# Mutations in a helical minibinder against YhbS

The target was YhbS, a predicted bacterial N-acetyltransferase, and the sequence used may represent one domain of it. The modelled site was a patch of β-strands with neighbouring loops.

Target sequence: MSYQLRPHTDADLPAMLACIRAAFAQYQGLLDPPSSAEQKTLEHVRAELRDAEALVAEQDGSLVGCVFLHRRAESVYIDRLSVLPSHRGLGIGDALLRALEKRARGQGARGLSLSVRLALEAQQDYYRRRGFAHASFGTHAGYAQPTYRNMFKPLTLASAQHEEAL

Starting minibinder, 66 residues: SGEDEEKWKEYQEEGKELAKFLEEIIELFLNTPRSDEEAQAEIAQKATAFSIFLPEHIRRVRKFLQ

Folding the sequences together gives this model.
């Protein structure tokens, strides 16, 4: 398998947007409210990345996946994990998540968080298998019942050795 | 501005969801016997998440108000 992971550059933004749209296109008509990915422009993505980072997966010179990292005070919030439909089942999503986790640990984050639509059971199962657990429900404005769940994965640091030294 | 109005409303909704999350944790705690190890683990996991989410929310609100 010959895909490579790297930080994004500004030149990647059009391909990243296309990848996000392609990955979310399978959910058209299935999400209420609809995904915001349908309405995002290149300028919206550029603006988001002023205060965030992205990792991209590249195979044979083409972008095939991406993920956004939003550093918060104590955690890293994961957004827009996307793999082109033609490249699913190759472990690219797992590789992106592992690289994101490694970067979050290097930044001292205490956990990873994300939000996933309640309608998308496969995505919820995907994250559960990778150590994310339900934390709380969320509700889009104008809705009477929850529409998504927040999930959280605690990050364990090697700092337990400090207590032994005392 | 319109962006400030949207962010203000967004932070209000985030606060409401955090309040619901805390209520869920308290209710679970109040209804869990000490012998129920599975429920205790669930309470601990949710409490950890809340202990991270709440200060992050407060920090965002404080920064917005500056």
């Amino acid at each position: 398998m010959s895909y490579q992971l790297r930080p994004h550059t500004d030149a990647d933004l059009p391909a990243m947007l296309a990848c996000i749209r392609a990955a979310f296109a399978q959910y058209q008509g299935l999400l209420d409210p609809p995904s915001s990915a349908e309405q995002k422009t290149l300028e919206h993505v550029r603006a988001e990345l002023r205060d965030a980072e992205a990792l991209v997966a590249e195979q044979d010179g083409s972008l095939v996946g991406c993920v956004f990292l939003h550093r918060r005070a104590e955690s890293v919030y994961i957004d827009r994990l996307s793999v082109l439909p033609s490249h699913r089942g190759l472990g690219i999503g797992d590789a992106l998540l592992r690289a994101l986790e490694k970067r979050a640990r290097g930044q001292g984050a205490r956990g990873l968080s994300l939000s996933v639509r309640l309608a998308l059971e496969a995505q919820q199962d995907y994250y559960r298998r990778r150590g994310f657990a339900h934390a709380s429900f969320g509700t889009h404005a104008g809705y009477a019942q929850p529409t998504y769940r927040n999930m959280f994965k605690p990050l364990t640091l090697a700092s337990a050795q400090h207590e032994e030294a005392l | 501005s319109g962006e400030d109005e949207e962010k203000w409303k967004e932070y209000q909704e985030e606060g409401k969801e955090l309040a619901k999350f805390l209520e869920e944790i308290i209710e679970l705690f109040l209804n869990t016997p000490r012998s129920d190890e599975e429920a205790q683990a669930e309470i601990a996991q949710k409490a950890t998440a809340f202990s991270i989410f709440l200060p992050e929310h407060i920090r965002r609100v404080r920064k917005f108000l500056q």

The strands contributed target residues including S113, A133 to S136, N150, F152 and P154, while the loops supplied R72 to S75, R110 and T139. All structures and binding outcomes here were computed, not measured. Each mutant was compared with the parent, the best design up to that point.

## E56D

Binder E56, in helix 2, had no assignable contacts because the starting design could not be placed reliably on YhbS. Relative to that parent, E56D was predicted to benefit binding, and it was kept. D56 lay against target R72 and E74 and hydrogen-bonded to S75 and the backbone of A73 and E74. The shorter side chain probably held its carboxylate at a better distance from this loop.

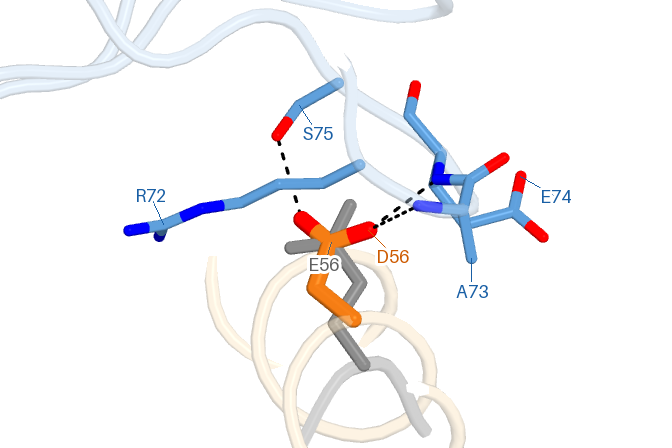
E56D beside target R72, A73, E74 and S75, with the old side chain gray, the new one orange and target residues blue. Dashes in these pictures mark polar contacts in a single prediction; a bond that most other predictions lack is treated as absent in the text.

## E13Q

Binder E13, in helix 1, only grazed target T139. With E13Q in place, the modelled binder plausibly bound about as well, and the parent stayed. Q13 hydrogen-bonded to the backbone of target T139, which apparently added little here.

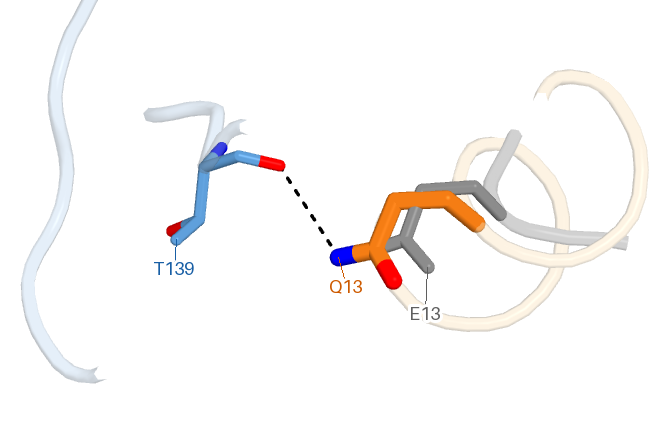
E13Q beside target T139.

## R59L+R60Y

In helix 2, binder R59 rested on target A73, and binder R60 lay against target R72 despite their like charges. The prediction for R59L+R60Y was a far worse binder. The mutant had no dependable placement, leaving no contacts to explain the loss, and neither mutation could be blamed individually.

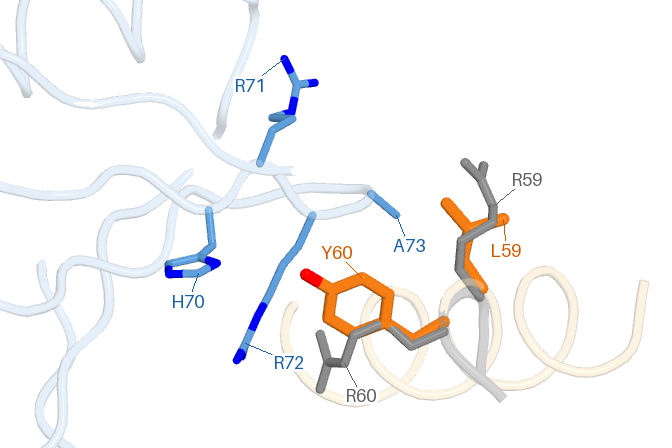
R59L+R60Y beside target H70, R71, R72 and A73.

## T48W

Binder T48, in helix 2, made glancing contact with target F152. T48W was computed to be detrimental to binding relative to the parent. Its position on the target became uncertain, perhaps because the indole needed more room than the interface allowed.

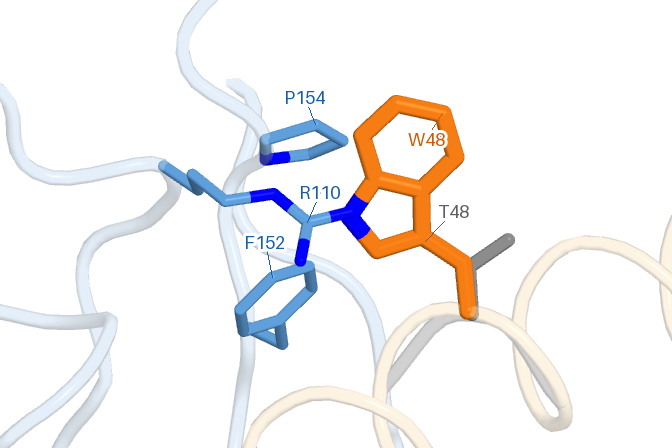
T48W with target R110, F152 and P154.

## E17R

From helix 1, binder E17 sat against target G138 and hydrogen-bonded to Y148 and the T139 backbone. With E17R in place, the binder was expected to bind far worse. No reliable complex emerged. Arginine is longer and donates hydrogen bonds where glutamate accepts them, so it probably could not serve the same partners.

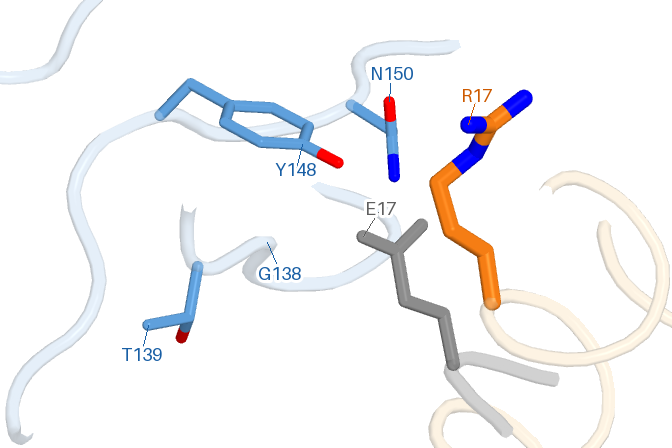
E17R with target G138, T139, Y148 and N150.

## E14Q+R60L

Binder E14, in helix 1, had no consistent target contact, while binder R60 leaned on target R72. E14Q+R60L came out as probably a neutral change in predicted binding and was not kept. Neither new residue engaged the target steadily. Relief of charge repulsion may have offset the lost packing.

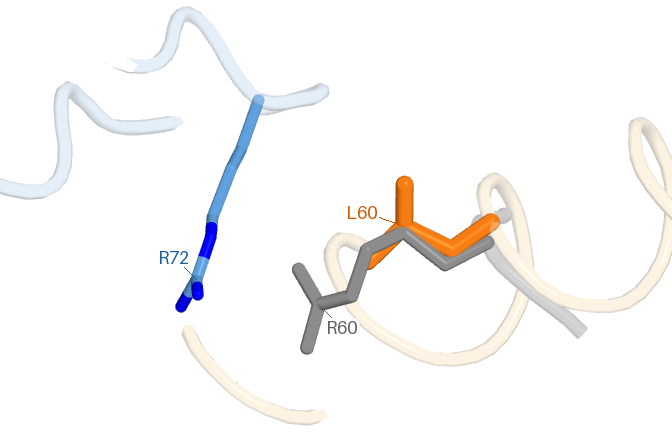
R60L beside target R72.

## I52R

Binder I52, in helix 2, nestled among target E74, R110 and F152. Relative to the parent, I52R was predicted to be severely detrimental to binding. The mutant could not be docked with confidence. A long cationic side chain would probably crowd this space and repel target R110.

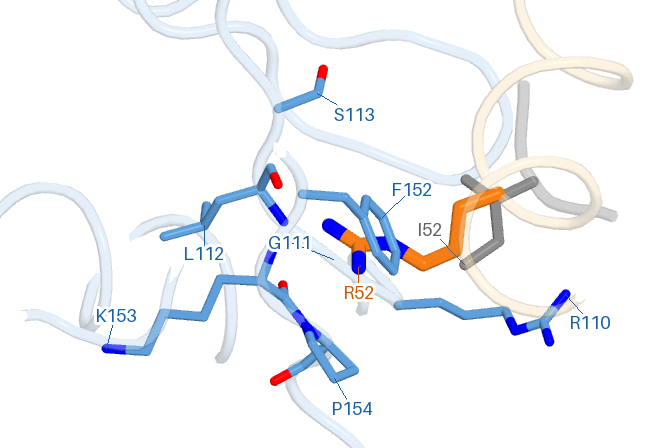
I52R laid onto the parent's pose, with target residues including R110, S113, F152 and P154.

## I52V

The same isoleucine, among target E74, R110 and F152, was next shortened to valine. With I52V in place, the modelled binder bound far better, and it became the parent. V52 kept those neighbours and added target S75. Binder S51 gained a hydrogen bond to target R110, and binder D56 gained one to the target S75 backbone. Removing one carbon seemed to let the helix settle more snugly.

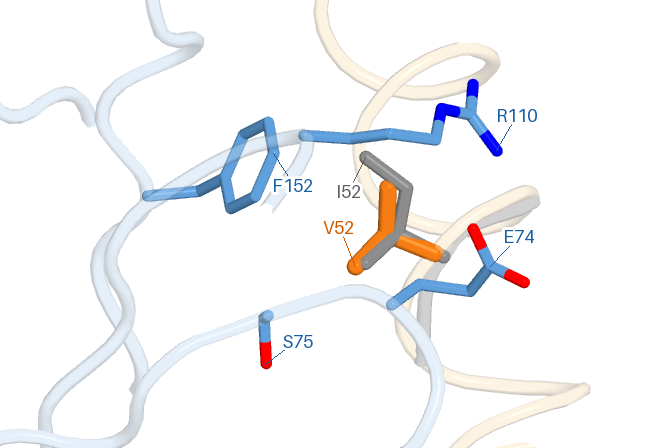
I52V with target E74, S75, R110 and F152.

## F53L

Binder F53, in helix 2, covered target S113, A135, N150 and F152. The prediction marked F53L as probably a worse binder. L53 reached only target F152. Binder E17 picked up contact with target F137 but lost its hydrogen bonds to T139 and Y148, and binder K46 lost its bond to target A135. The broad ring probably helped seat both helices on the strands.

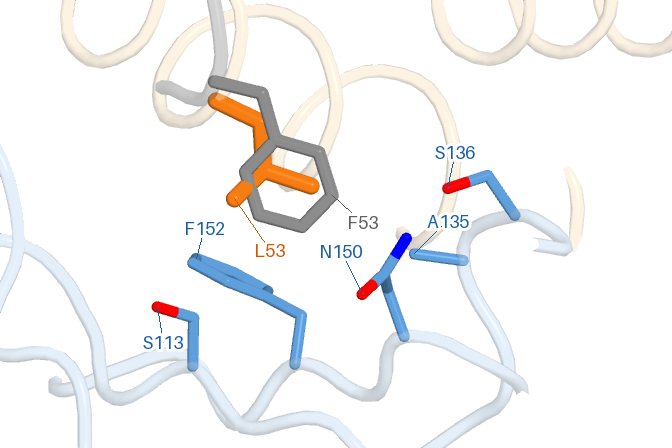
F53L with target S113, A135, S136, N150 and F152.

## K46R

Binder K46, in helix 2, hydrogen-bonded to the backbone of target A135. K46R was predicted to weaken binding relative to the parent. R46 merely brushed target H134 and A135. The charge was unchanged, so lysine's reach and compact amine probably suited that bond better.

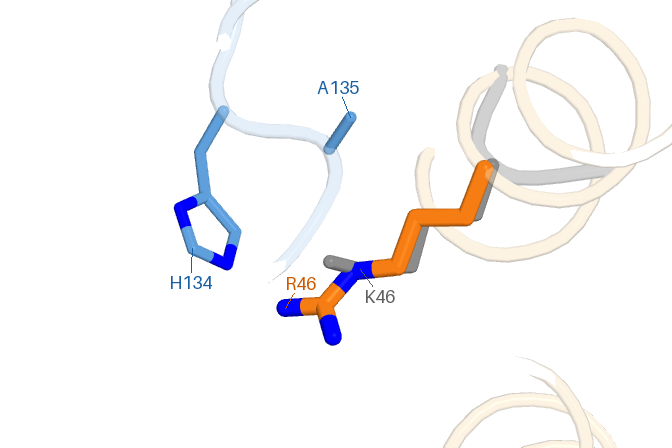
K46R beside target H134 and A135.

## Q45W

Binder Q45, in helix 2, touched target A133 and hydrogen-bonded to the H134 backbone. With Q45W in place, computed binding was far worse. W45 spread over target A133, H134, F152 and P154 without that bond. The contacts alone did not explain so large a loss, though the bulky ring may have hindered the helix from seating.

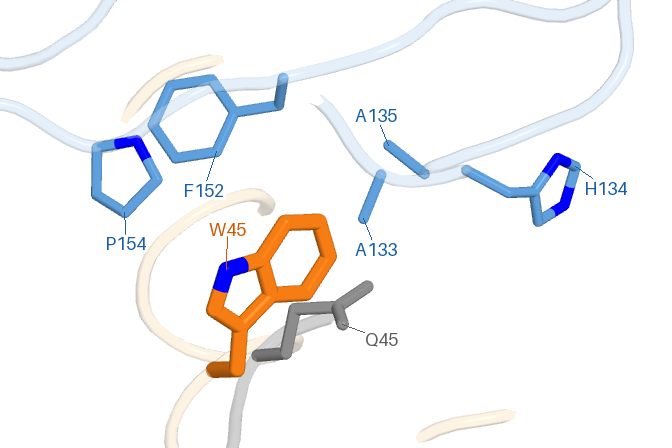
Q45W with target A133, H134, A135, F152 and P154.

## D56G

Binder D56 gripped the target loop from R72 to S75 through packing and hydrogen bonds. The call for D56G was a far worse predicted binder. No trustworthy binding arrangement remained. Glycine removed the carboxylate and may also have loosened helix 2.

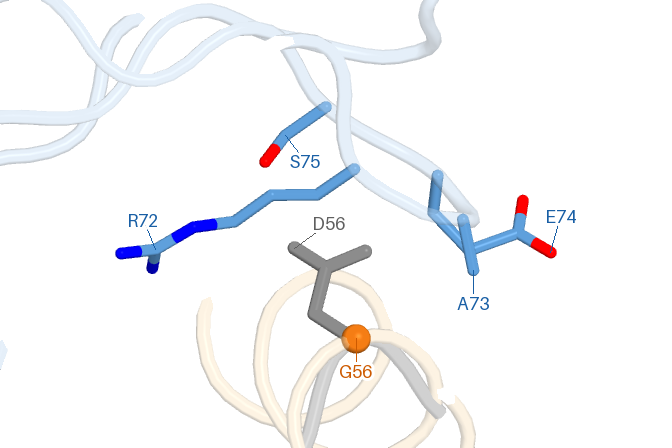
D56G laid onto the parent's pose, with target R72, A73, E74 and S75.

## Q45L

Binder Q45, still against target A133 and bonded to the H134 backbone, was changed to leucine. Relative to the parent, Q45L was expected to benefit binding, and it was carried forward. L45 contacted target A133 and P154, and binder T48 now pressed against target F152. A moderately sized hydrophobe on this nonpolar patch apparently outweighed the lost hydrogen bond.

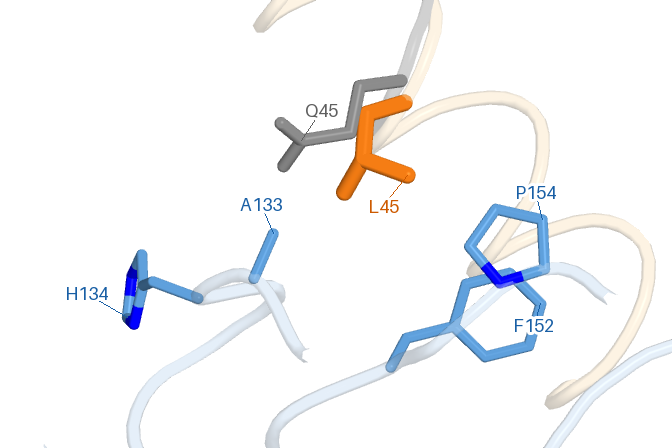
Q45L with target A133, H134, F152 and P154.

## E24D

Binder E24, in helix 1, only skimmed target A135. With E24D in place, predicted binding was about the same, so the parent stood. D24 had no persistent target contact. Binder K46 also lost its bond to the target A135 backbone, suggesting that this bond alone might not explain the K46R result.

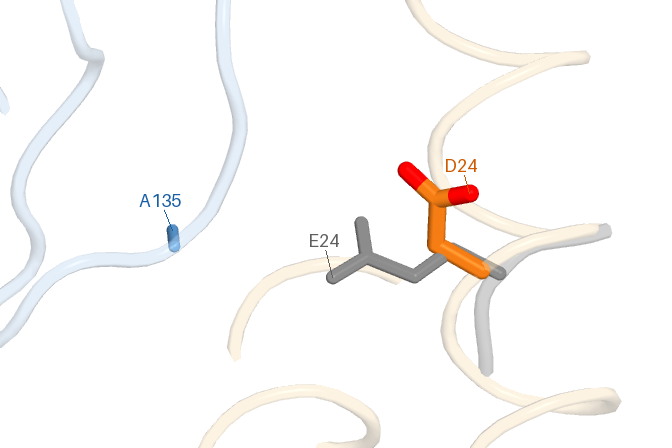
E24D near target A135.

## F21L

Binder F21, in helix 1, lay across target A135 and S136. F21L was modelled as probably a worse binder. L21 scarcely reached either residue. Binder E13 gained a hydrogen bond to the target T139 backbone, and binder E17 gained packing with target Y148 and a bond to N150, but these apparently did not replace the ring's coverage.

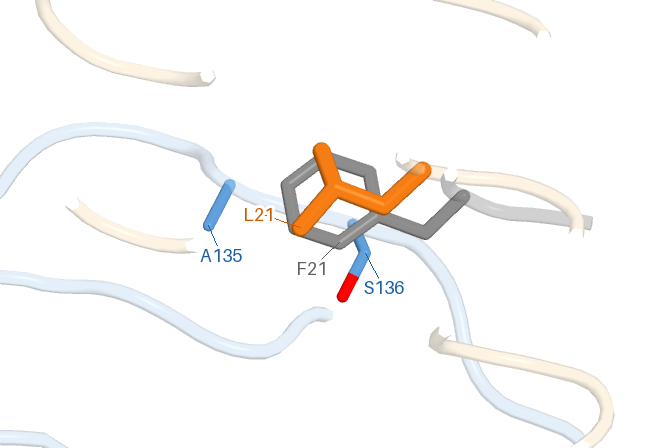
F21L beside target A135 and S136.

## L45I

Binder L45 bridged target A133 and P154. Against the parent, L45I was predicted to be detrimental to binding. I45 retained only target A133, probably because branching nearer the backbone left too little bulk toward P154.

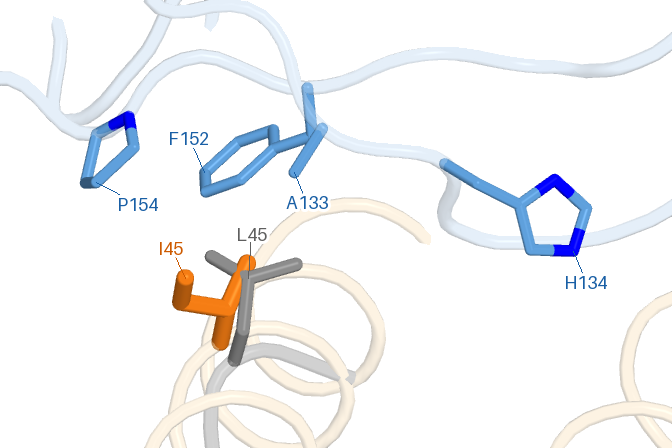
L45I with target A133, H134, F152 and P154.

## E13Q+R59D

In this parent, binder E13 had no stable target contact, and binder R59 rested on target A73. With E13Q+R59D in place, the modelled binder plausibly bound better, and both mutations were kept. Q13 hydrogen-bonded to the target T139 backbone, and D59 still contacted target A73. An acid might suit the vicinity of target R72. However, R59D was never tested alone and E13Q had been neutral in an earlier parent, so the credit belonged to the pair.

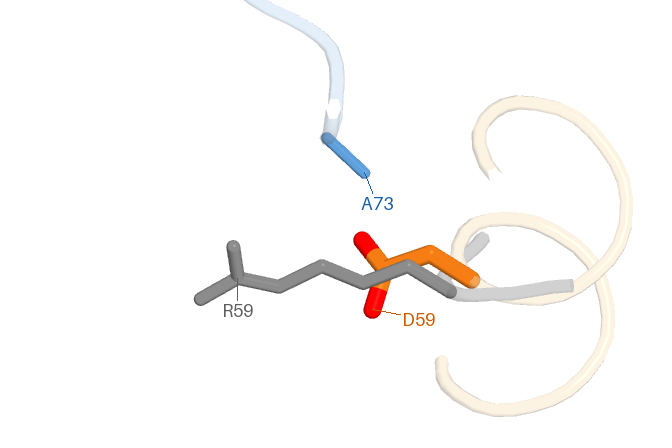
R59D beside target A73.

## E13Q+Q45L+I52V+E56D+R59D

The best design carried these five mutations. It had a confidently modelled interface and was predicted to bind far better than the start.

Final sequence: SGEDEEKWKEYQQEGKELAKFLEEIIELFLNTPRSDEEAQAEIALKATAFSVFLPDHIDRVRKFLQ

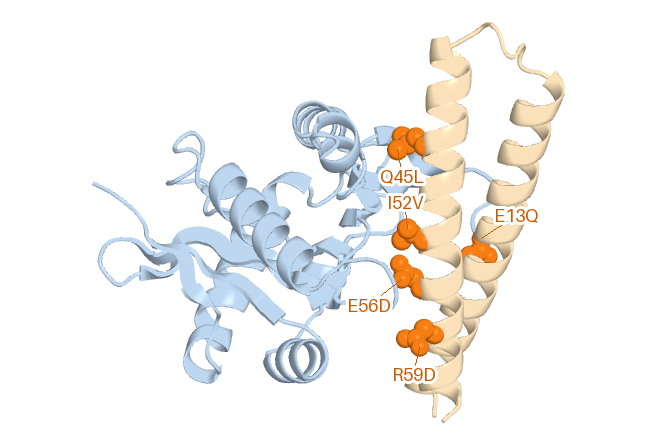
The final complex, with the target pale blue, the binder pale orange and side chains that differ from the start as orange spheres.

## What YhbS wanted from a binder

The predictions favored an interface built mainly on binder helix 2. They preferred aspartate at 56 to hydrogen-bond with the target's A73 to S75 loop, a compact valine at 52 beside target R110 and F152, and phenylalanine at 53 across the strands. Leucine suited binder position 45, reaching target A133 and P154, and lysine did better than arginine at binder position 46.

On helix 1, they favored phenylalanine at 21 over target A135 and S136, and glutamate at 17 by the target T139 backbone. Binder Q13 and D59 were favored together, while binder positions 14, 24 and 60 each tolerated a change.

The predictions disfavored tryptophan at binder positions 45 and 48, isoleucine in place of L45, arginine at 17 or 52, glycine at 56, leucine in place of F21 or F53, and the R59L+R60Y pair. Overall, they rewarded side chains sized to the local surface more than added bulk or extra contacts.